# A minibinder for an Acidobacteriota DUF2442 domain-containing protein

Target sequence: MIKIIEARALSPYRLYVKFSDGEEGEIDLSALAGQGVFAAWNDPEFFKRVHISSTGRSLEWGNLIDLCADSLYMSLTGQSPQELFPKLAHEGMRA

Starting binder: MNIFALIKPVIENGKRRYEAALSTSPDPEDAGAILDVIIAETREEAKEKAREYARKKFPGYWHFVIYVR

In silico complex, binder last:
Amino acid sequence: MIKIIEARALSPYRLYVKFSDGEEGEIDLSALAGQGVFAAWNDPEFFKRVHISSTGRSLEWGNLIDLCADSLYMSLTGQSPQELFPKLAHEGMRA
Amino acid sequence: MNIFALIKPVIENGKRRYEAALSTSPDPEDAGAILDVIIAETREEAKEKAREYARKKFPGYWHFVIYVR
Repeated sequence: MIKIIEARALSPYRLYVKFSDGEEGEIDLSALAGQGVFAAWNDPEFFKRVHISSTGRSLEWGNLIDLCADSLYMSLTGQSPQELFPKLAHEGMRA
Repeated sequence: MNIFALIKPVIENGKRRYEAALSTSPDPEDAGAILDVIIAETREEAKEKAREYARKKFPGYWHFVIYVR
């Protein structure tokens, strides 16, 4: 099970992350900025207060936003859900 | 595309539960974007159930959990 072991905000809306398997890099979340509850990231100090959850399985912003480690890992590595979770290849949304 | 689990407390027959709405919108007021709803006993259970559901039903999508008041 892959966990986040390092995370920090670089600038709105970019993160540095490092995973338990050694993968690390920058992830850009700017496409979400300003949408719905992500409008909270318009305050750069709120965005900077990102932290790793107690299980290492997500990043959290206050008690509002929780972003799954698997999504971050796929963004960083380019792996698909089917590559990361082979069982999902049989239950894909469409052919 | 992104899937959002919009989690809020609900009271049913005097019992506090947590509703996770699986949505294509991060706006909790956008009811038309809701694809499905899951109920759980705790906030963490709602998160876990929603993530598993989204992984199964919406592979290839980014999954976010958003806690709604």

Every structure and outcome here comes from computer prediction rather than measurement.

## P59W

What happens when binder Pro59, a loop residue that grazes target Pro81 and Leu88, becomes tryptophan?

The mutation is predicted to be harmless but no help, so the starting design remains the reference, the best design so far. Trp59 rests against target Gln82, while two hydrogen bonds from the binder's fourth strand disappear.

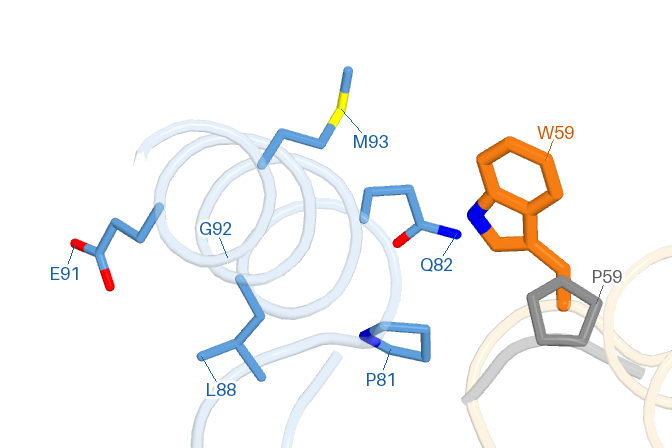
P59W near target Pro81, Gln82 and Leu88, with the old side chain gray, the new one orange and target residues blue. Throughout, dashed lines are the polar contacts of just the one model drawn; a bond that most other predictions lack is treated as absent in the text.

## V65E

Can glutamate replace Val65, which lies against target Asp66 and pairs with its backbone from the fourth strand?

Predicted binding is about the same, and the reference stays. Glu65 loses the pairing and only brushes target Leu67. The contacts do not explain why this costs so little.

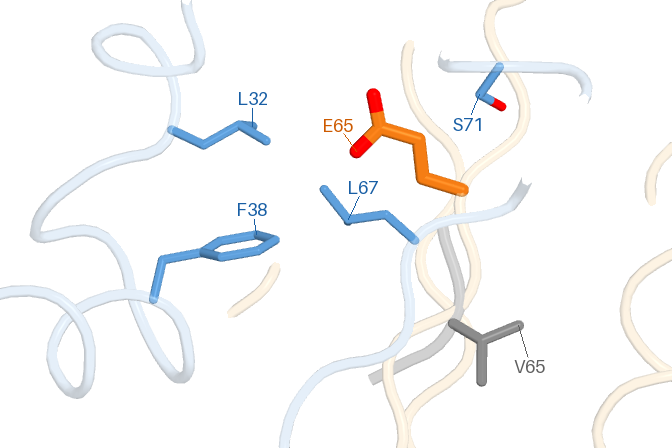
V65E with target Leu32, Phe38, Leu67 and Ser71, the old binder overlaid on the new pose.

## Y18F/R51Y/Y67F

Binder Tyr18 has no steady target contact, helix residue Arg51 forms a salt bridge with target Asp66 and touches Cys68, and Tyr67 lies against target Asn63 and Leu64. What does changing all three do?

Predicted binding is stronger, and this becomes the reference. Tyr51 hydrogen-bonds to the side chain and backbone of target Asp66, and sits against both it and Cys68. Phe67 keeps the old contacts, and Phe18 makes none. A ring with a hydroxyl may suit this partly polar patch, though no mutation can be credited alone.

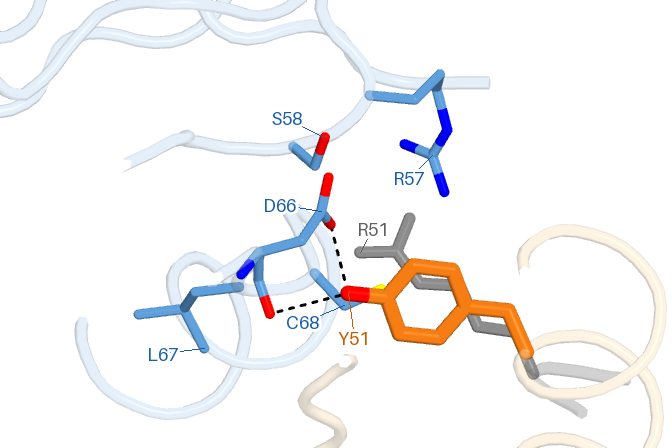
R51Y beside target Asp66, Leu67 and Cys68.

## F67Q

Binder Phe67 touches target Asn63 and Leu64 and pairs with the latter's backbone. How does glutamine fare there?

Predicted binding is much weaker, so the reference stands. Gln67 barely reaches target Leu64 and Ile65, and the backbone bond is gone. An aromatic ring probably steadies this end of the strand better than a flexible, polar side chain.

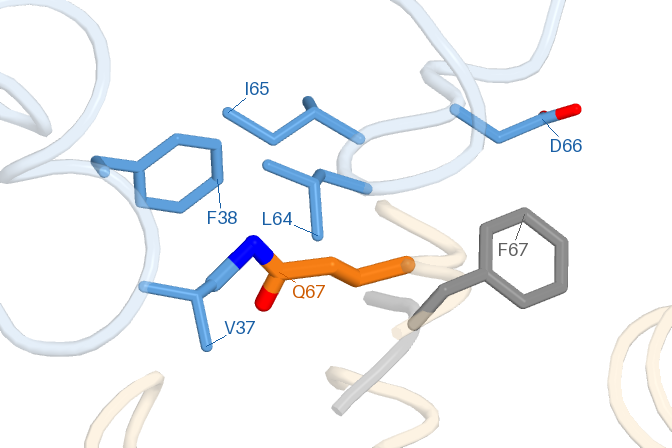
F67Q near target Leu64, Ile65 and Asp66, the old binder overlaid on the new pose.

## R55L/F64A/F67K

In the binder, helix residue Arg55 touches target Phe85 near the like-charged Arg57, Phe64 nestles against target Leu32, Phe38 and Leu67, and Phe67 meets target Asn63 and Leu64. What follows from replacing them together?

The set is predicted to be very harmful and is dropped. Leu55 touches target Leu88, Ala64 hardly touches anything, and Lys67 keeps the backbone bond but stops packing against Leu64. Binder Tyr51 also loses its hydrogen bonds to target Asp66. Removing two rings plausibly leaves hydrophobic surface uncovered, but the individual effects are not separated.

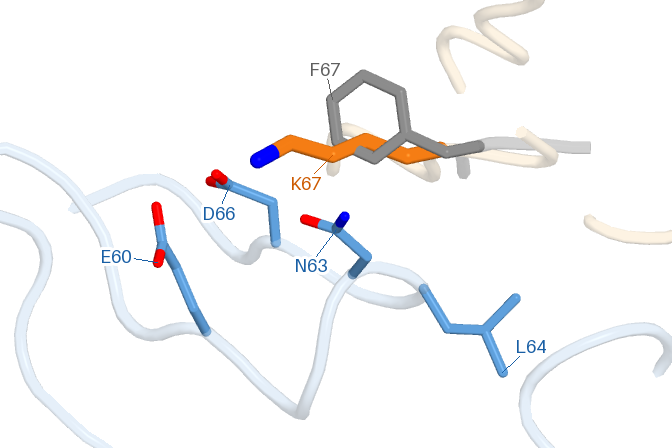
F67K with target Glu60, Asn63, Leu64 and Asp66.

## Y51R/P59E/F64L

What if the binder changes at Tyr51, which bonds to target Asp66, at Pro59, which now rests on target Pro81 and Leu88, and at Phe64, which covers the hydrophobic patch around target Phe38?

Predicted binding is weaker, and the reference is kept. The binder shifts, and Arg51 regains its salt bridge to target Asp66, while Glu59 and Leu64 make only glancing contacts. Leucine may be too small for the patch, although any of the three mutations could contribute.

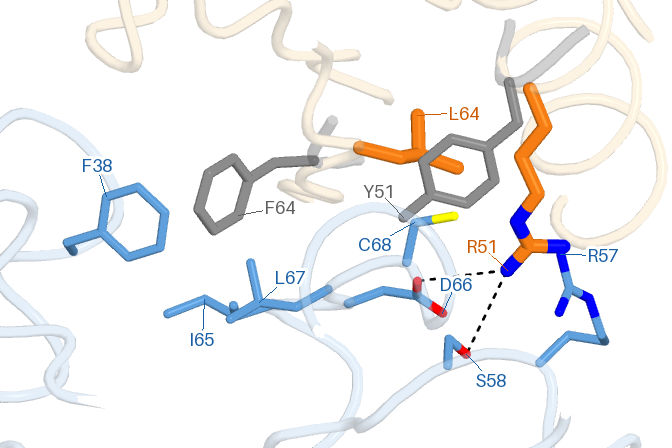
F64L and Y51R with target Phe38, Asp66, Leu67 and Cys68.

## R43L/R55F/H63S

Binder Arg43 has no steady target contact, Arg55 lies on target Phe85, and the backbone of His63 bonds to target Cys68 and Ser71. How do their replacements perform?

This trial is predicted to be very harmful and is set aside. Leu43 remains out of contact, Phe55 skims target Asp70, and Ser63 loses both bonds. The binder moves, and its Tyr51 trades target Asp66 for Asp70. Disrupted strand pairing is a plausible cause, though it cannot be pinned on one mutation.

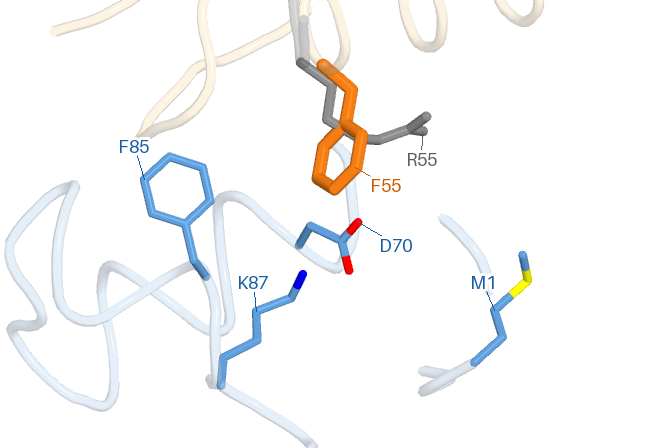
R55F with target Asp70, Phe85 and Lys87.

## P26I

Binder loop residue Pro26 touches target Gln35 and Phe38 and shares a backbone hydrogen bond with target Val37. What does isoleucine do there?

It is predicted to be helpful and joins the reference. Ile26 gives up the bond but settles against target Gly36, Val37 and Phe38, while binder Ile66 gains contact with target Ile65. Extra hydrophobic packing may outweigh the lost bond.

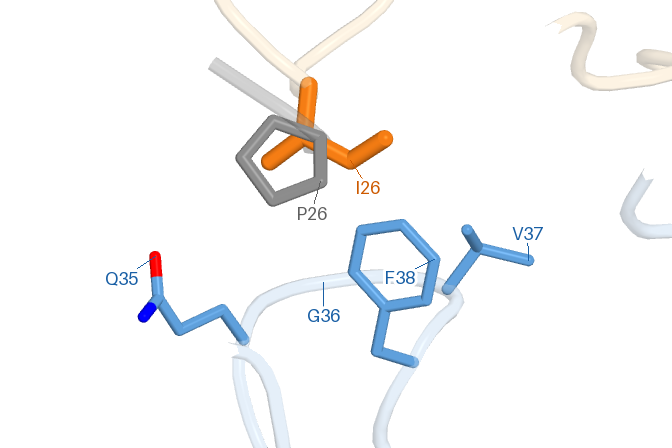
P26I beside target Gln35, Gly36, Val37 and Phe38.

## H63L

Binder His63 bonds to target Cys68 and Ser71 through its backbone. Does its side chain matter?

With leucine, predicted binding is much weaker, so histidine stays. Both bonds survive. Elsewhere, binder Arg55 swaps target Leu88 for a salt bridge with Asp70, and binder Ile66 leaves target Ile65. These modest changes do not explain so large a loss.

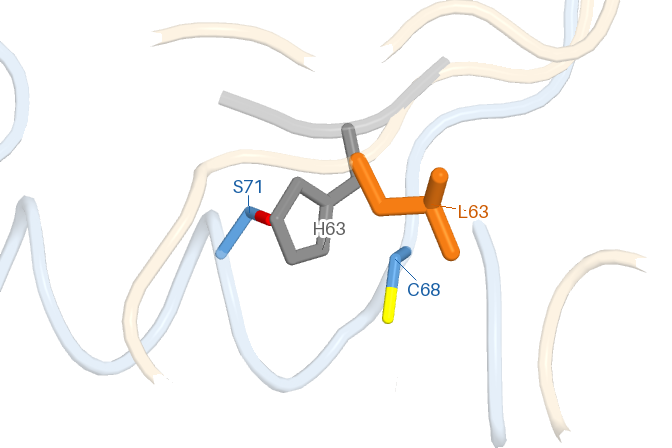
H63L with target Cys68 and Ser71.

## I26P/V37I/W62L

Binder Ile26 lies along target Gly36 to Phe38, the binder's own Val37 has no steady target contact, and its Trp62 spans target Leu29, Leu67, Ser71, Leu72 and Ser75. What comes of mutating all three?

The combination is predicted to be very harmful, leaving the reference unchanged. Pro26 recovers its backbone bond, Ile37 touches nothing on the target, and Leu62 meets only target Met74. Binder Tyr51 also loosens its hold on target Asp66. The vacated tryptophan site may matter, but this trial cannot single it out.

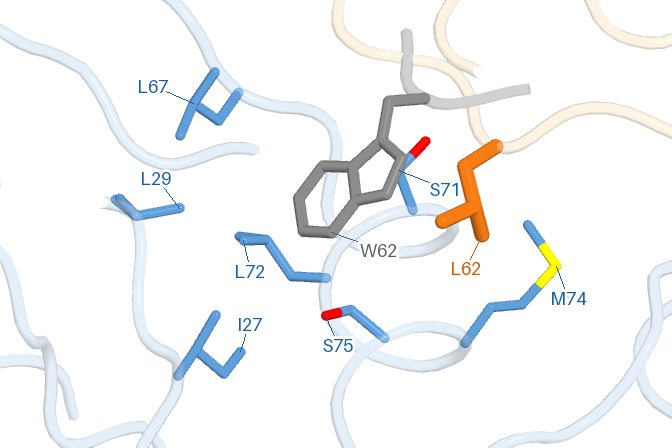
W62L among target Leu29, Leu67, Ser71, Leu72, Met74 and Ser75.

## L6Y

Leu6, on the binder's first strand, makes no steady contact with the target. Does tyrosine there change anything?

Predicted binding is stronger, and Tyr6 enters the reference. It makes no steady contact either, while binder Ile26 moves from target Gly36 and Val37 to Gln35. The contacts offer no clear reason, so the effect may come through the binder's own fold.

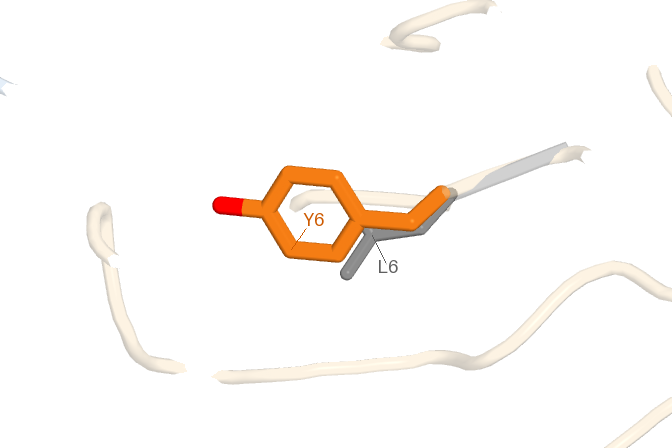
L6Y, with no target residue close enough to be drawn.

## I26P/W62L/R69N

Binder Ile26 now touches target Gln35 and Phe38, Trp62 still covers the site around target Leu67 and Leu72, and the terminal Arg69 has no steady contact. How does this trio of mutations fare?

It is predicted to be helpful and becomes the reference. Pro26 again bonds to target Val37, Leu62 tucks against target Ile27, Leu67 and Leu72, and Asn69 stays clear. Binder Asn2 and Phe4 also reach target Leu32.

I26P and W62L were both in the earlier trial with V37I, where Leu62 missed this hydrophobic pocket. Their value apparently depends on binder positions 6, 37 or 69, the only differences between the two designs.

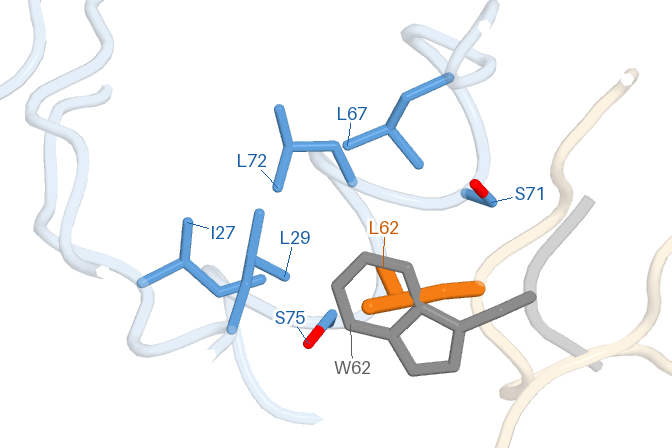
W62L among target Ile27, Leu29, Leu67, Ser71, Leu72 and Ser75.

## L62F/I66M/F67L

Along the binder's fourth strand, Leu62 occupies that pocket, Ile66 touches target Val37 and Ile65, and Phe67 pairs with target Leu64. Are other hydrophobic residues interchangeable with them?

Predicted binding is much weaker, and none is retained. Phe62 sits outside the pocket on target Ser71 and Met74, Met66 touches target Val37 and Phe38, and Leu67 keeps the pairing. Binder Asn2 and Phe4 lose target Leu32. Shape probably counts as well as hydrophobicity, though the blame cannot be divided.

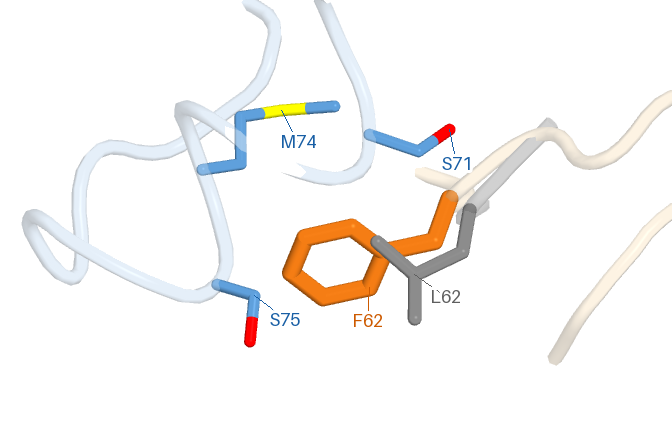
L62F with target Ser71, Met74 and Ser75, the old binder overlaid on the new pose.

## F4W/K47S/H63M

What results from changing binder Phe4, which touches target Leu32 and Phe38, helix residue Lys47, which forms a salt bridge with target Asp66, and His63, which bonds to target Cys68 and Ser71?

Together they are predicted to be very harmful, so the reference holds. Trp4 keeps its partners and Met63 its backbone bonds, but Ser47 loses the target, and binder Tyr51 partly releases target Asp66. The missing salt bridge and the missing histidine are both plausible causes.

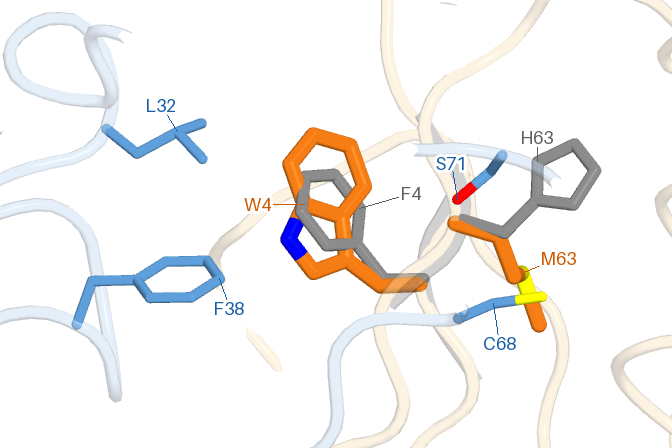
H63M and F4W with target Leu32, Phe38, Cys68 and Ser71, the old binder overlaid on the new pose.

## L62I

Binder Leu62 packs against target Ile27, Leu67 and Leu72. Can its isomer isoleucine do the same?

Predicted binding is much weaker, and leucine is kept. Ile62 leaves the pocket and only grazes target Ser71 and Met74. Branching next to the backbone probably gives it the wrong shape to reach inside.

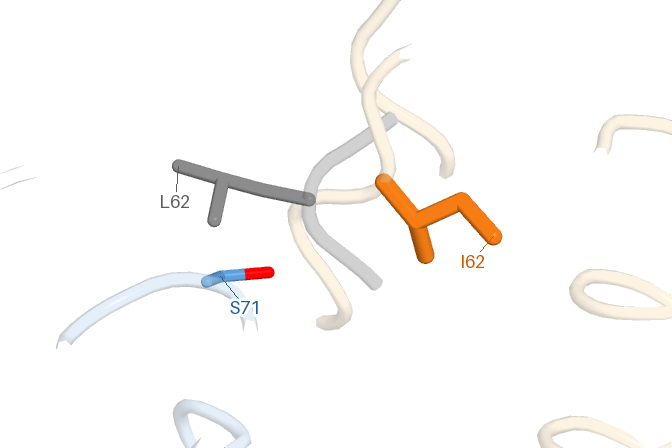
L62I near target Ser71, the old binder overlaid on the new pose.

## Y51M

Binder Tyr51 lies against target Asp66 and Cys68 and hydrogen-bonds to both. What does methionine offer in its place?

The mutation is predicted to be harmful and is not adopted. Met51 barely meets target Cys68, and binder Lys47 and Val65 stop packing against target Asp66. With neither ring nor hydroxyl, methionine likely cannot supply the same mix of packing and hydrogen bonding.

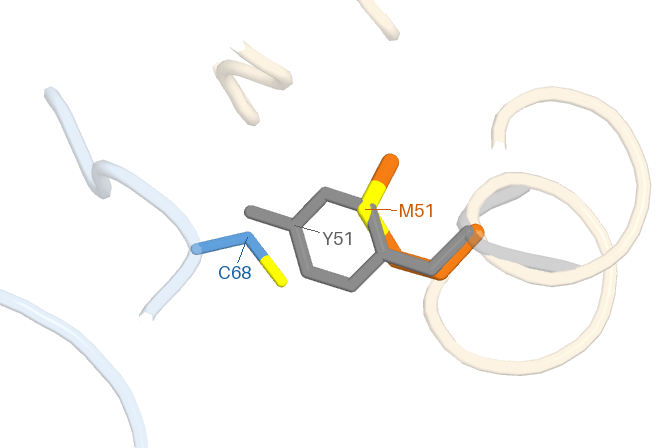
Y51M beside target Cys68, the old binder overlaid on the new pose.

## The final design

The best design overall is the reference set by I26P/W62L/R69N. It differs from the start by L6Y/Y18F/R51Y/W62L/Y67F/R69N, with a confidently modelled interface and much stronger predicted binding.

Final binder: MNIFAYIKPVIENGKRRFEAALSTSPDPEDAGAILDVIIAETREEAKEKAYEYARKKFPGYLHFVIFVN

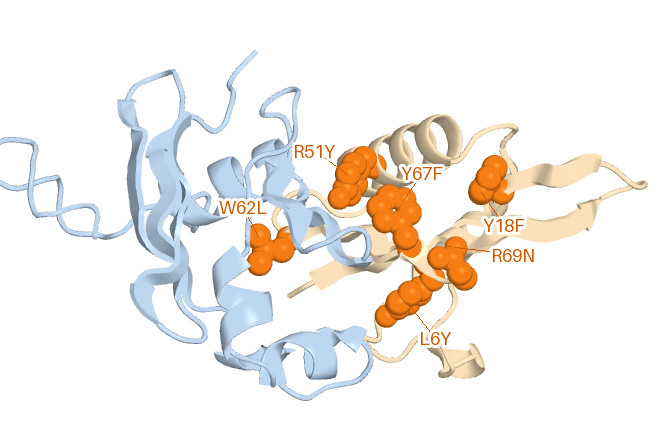
The final complex, with the target pale blue, the binder pale orange and side chains that differ from the start as orange spheres.

## What this target wants

The predictions favor a binder strand, residues 62 to 67, paired with the target's backbone at Leu64, Asp66 and Cys68. Along that strand they favor leucine at 62 for the pocket of target Ile27, Leu67 and Leu72, although its fit depends on the rest of the binder. They also favor histidine at 63, a large hydrophobic ring at 64 and an aromatic residue at 67.

Around the strand, binder Phe4, Pro26 and Ile66 help cover the target's Leu32, Val37 and Phe38, with isoleucine also serving at 26. Target Asp66 is best met by a positive charge at binder position 47 and a hydrogen-bonding tyrosine at 51. Binder Tyr6 is favored without touching the target, while positions 59 and 65 each tolerate the one substitution tested alone.

The clearest things to avoid are isoleucine at 62, leucine at 63, glutamine at 67 and methionine at 51. Shrinking binder Phe64 or removing the charge of Lys47 also looks unfavorable, though each is tested only alongside other mutations.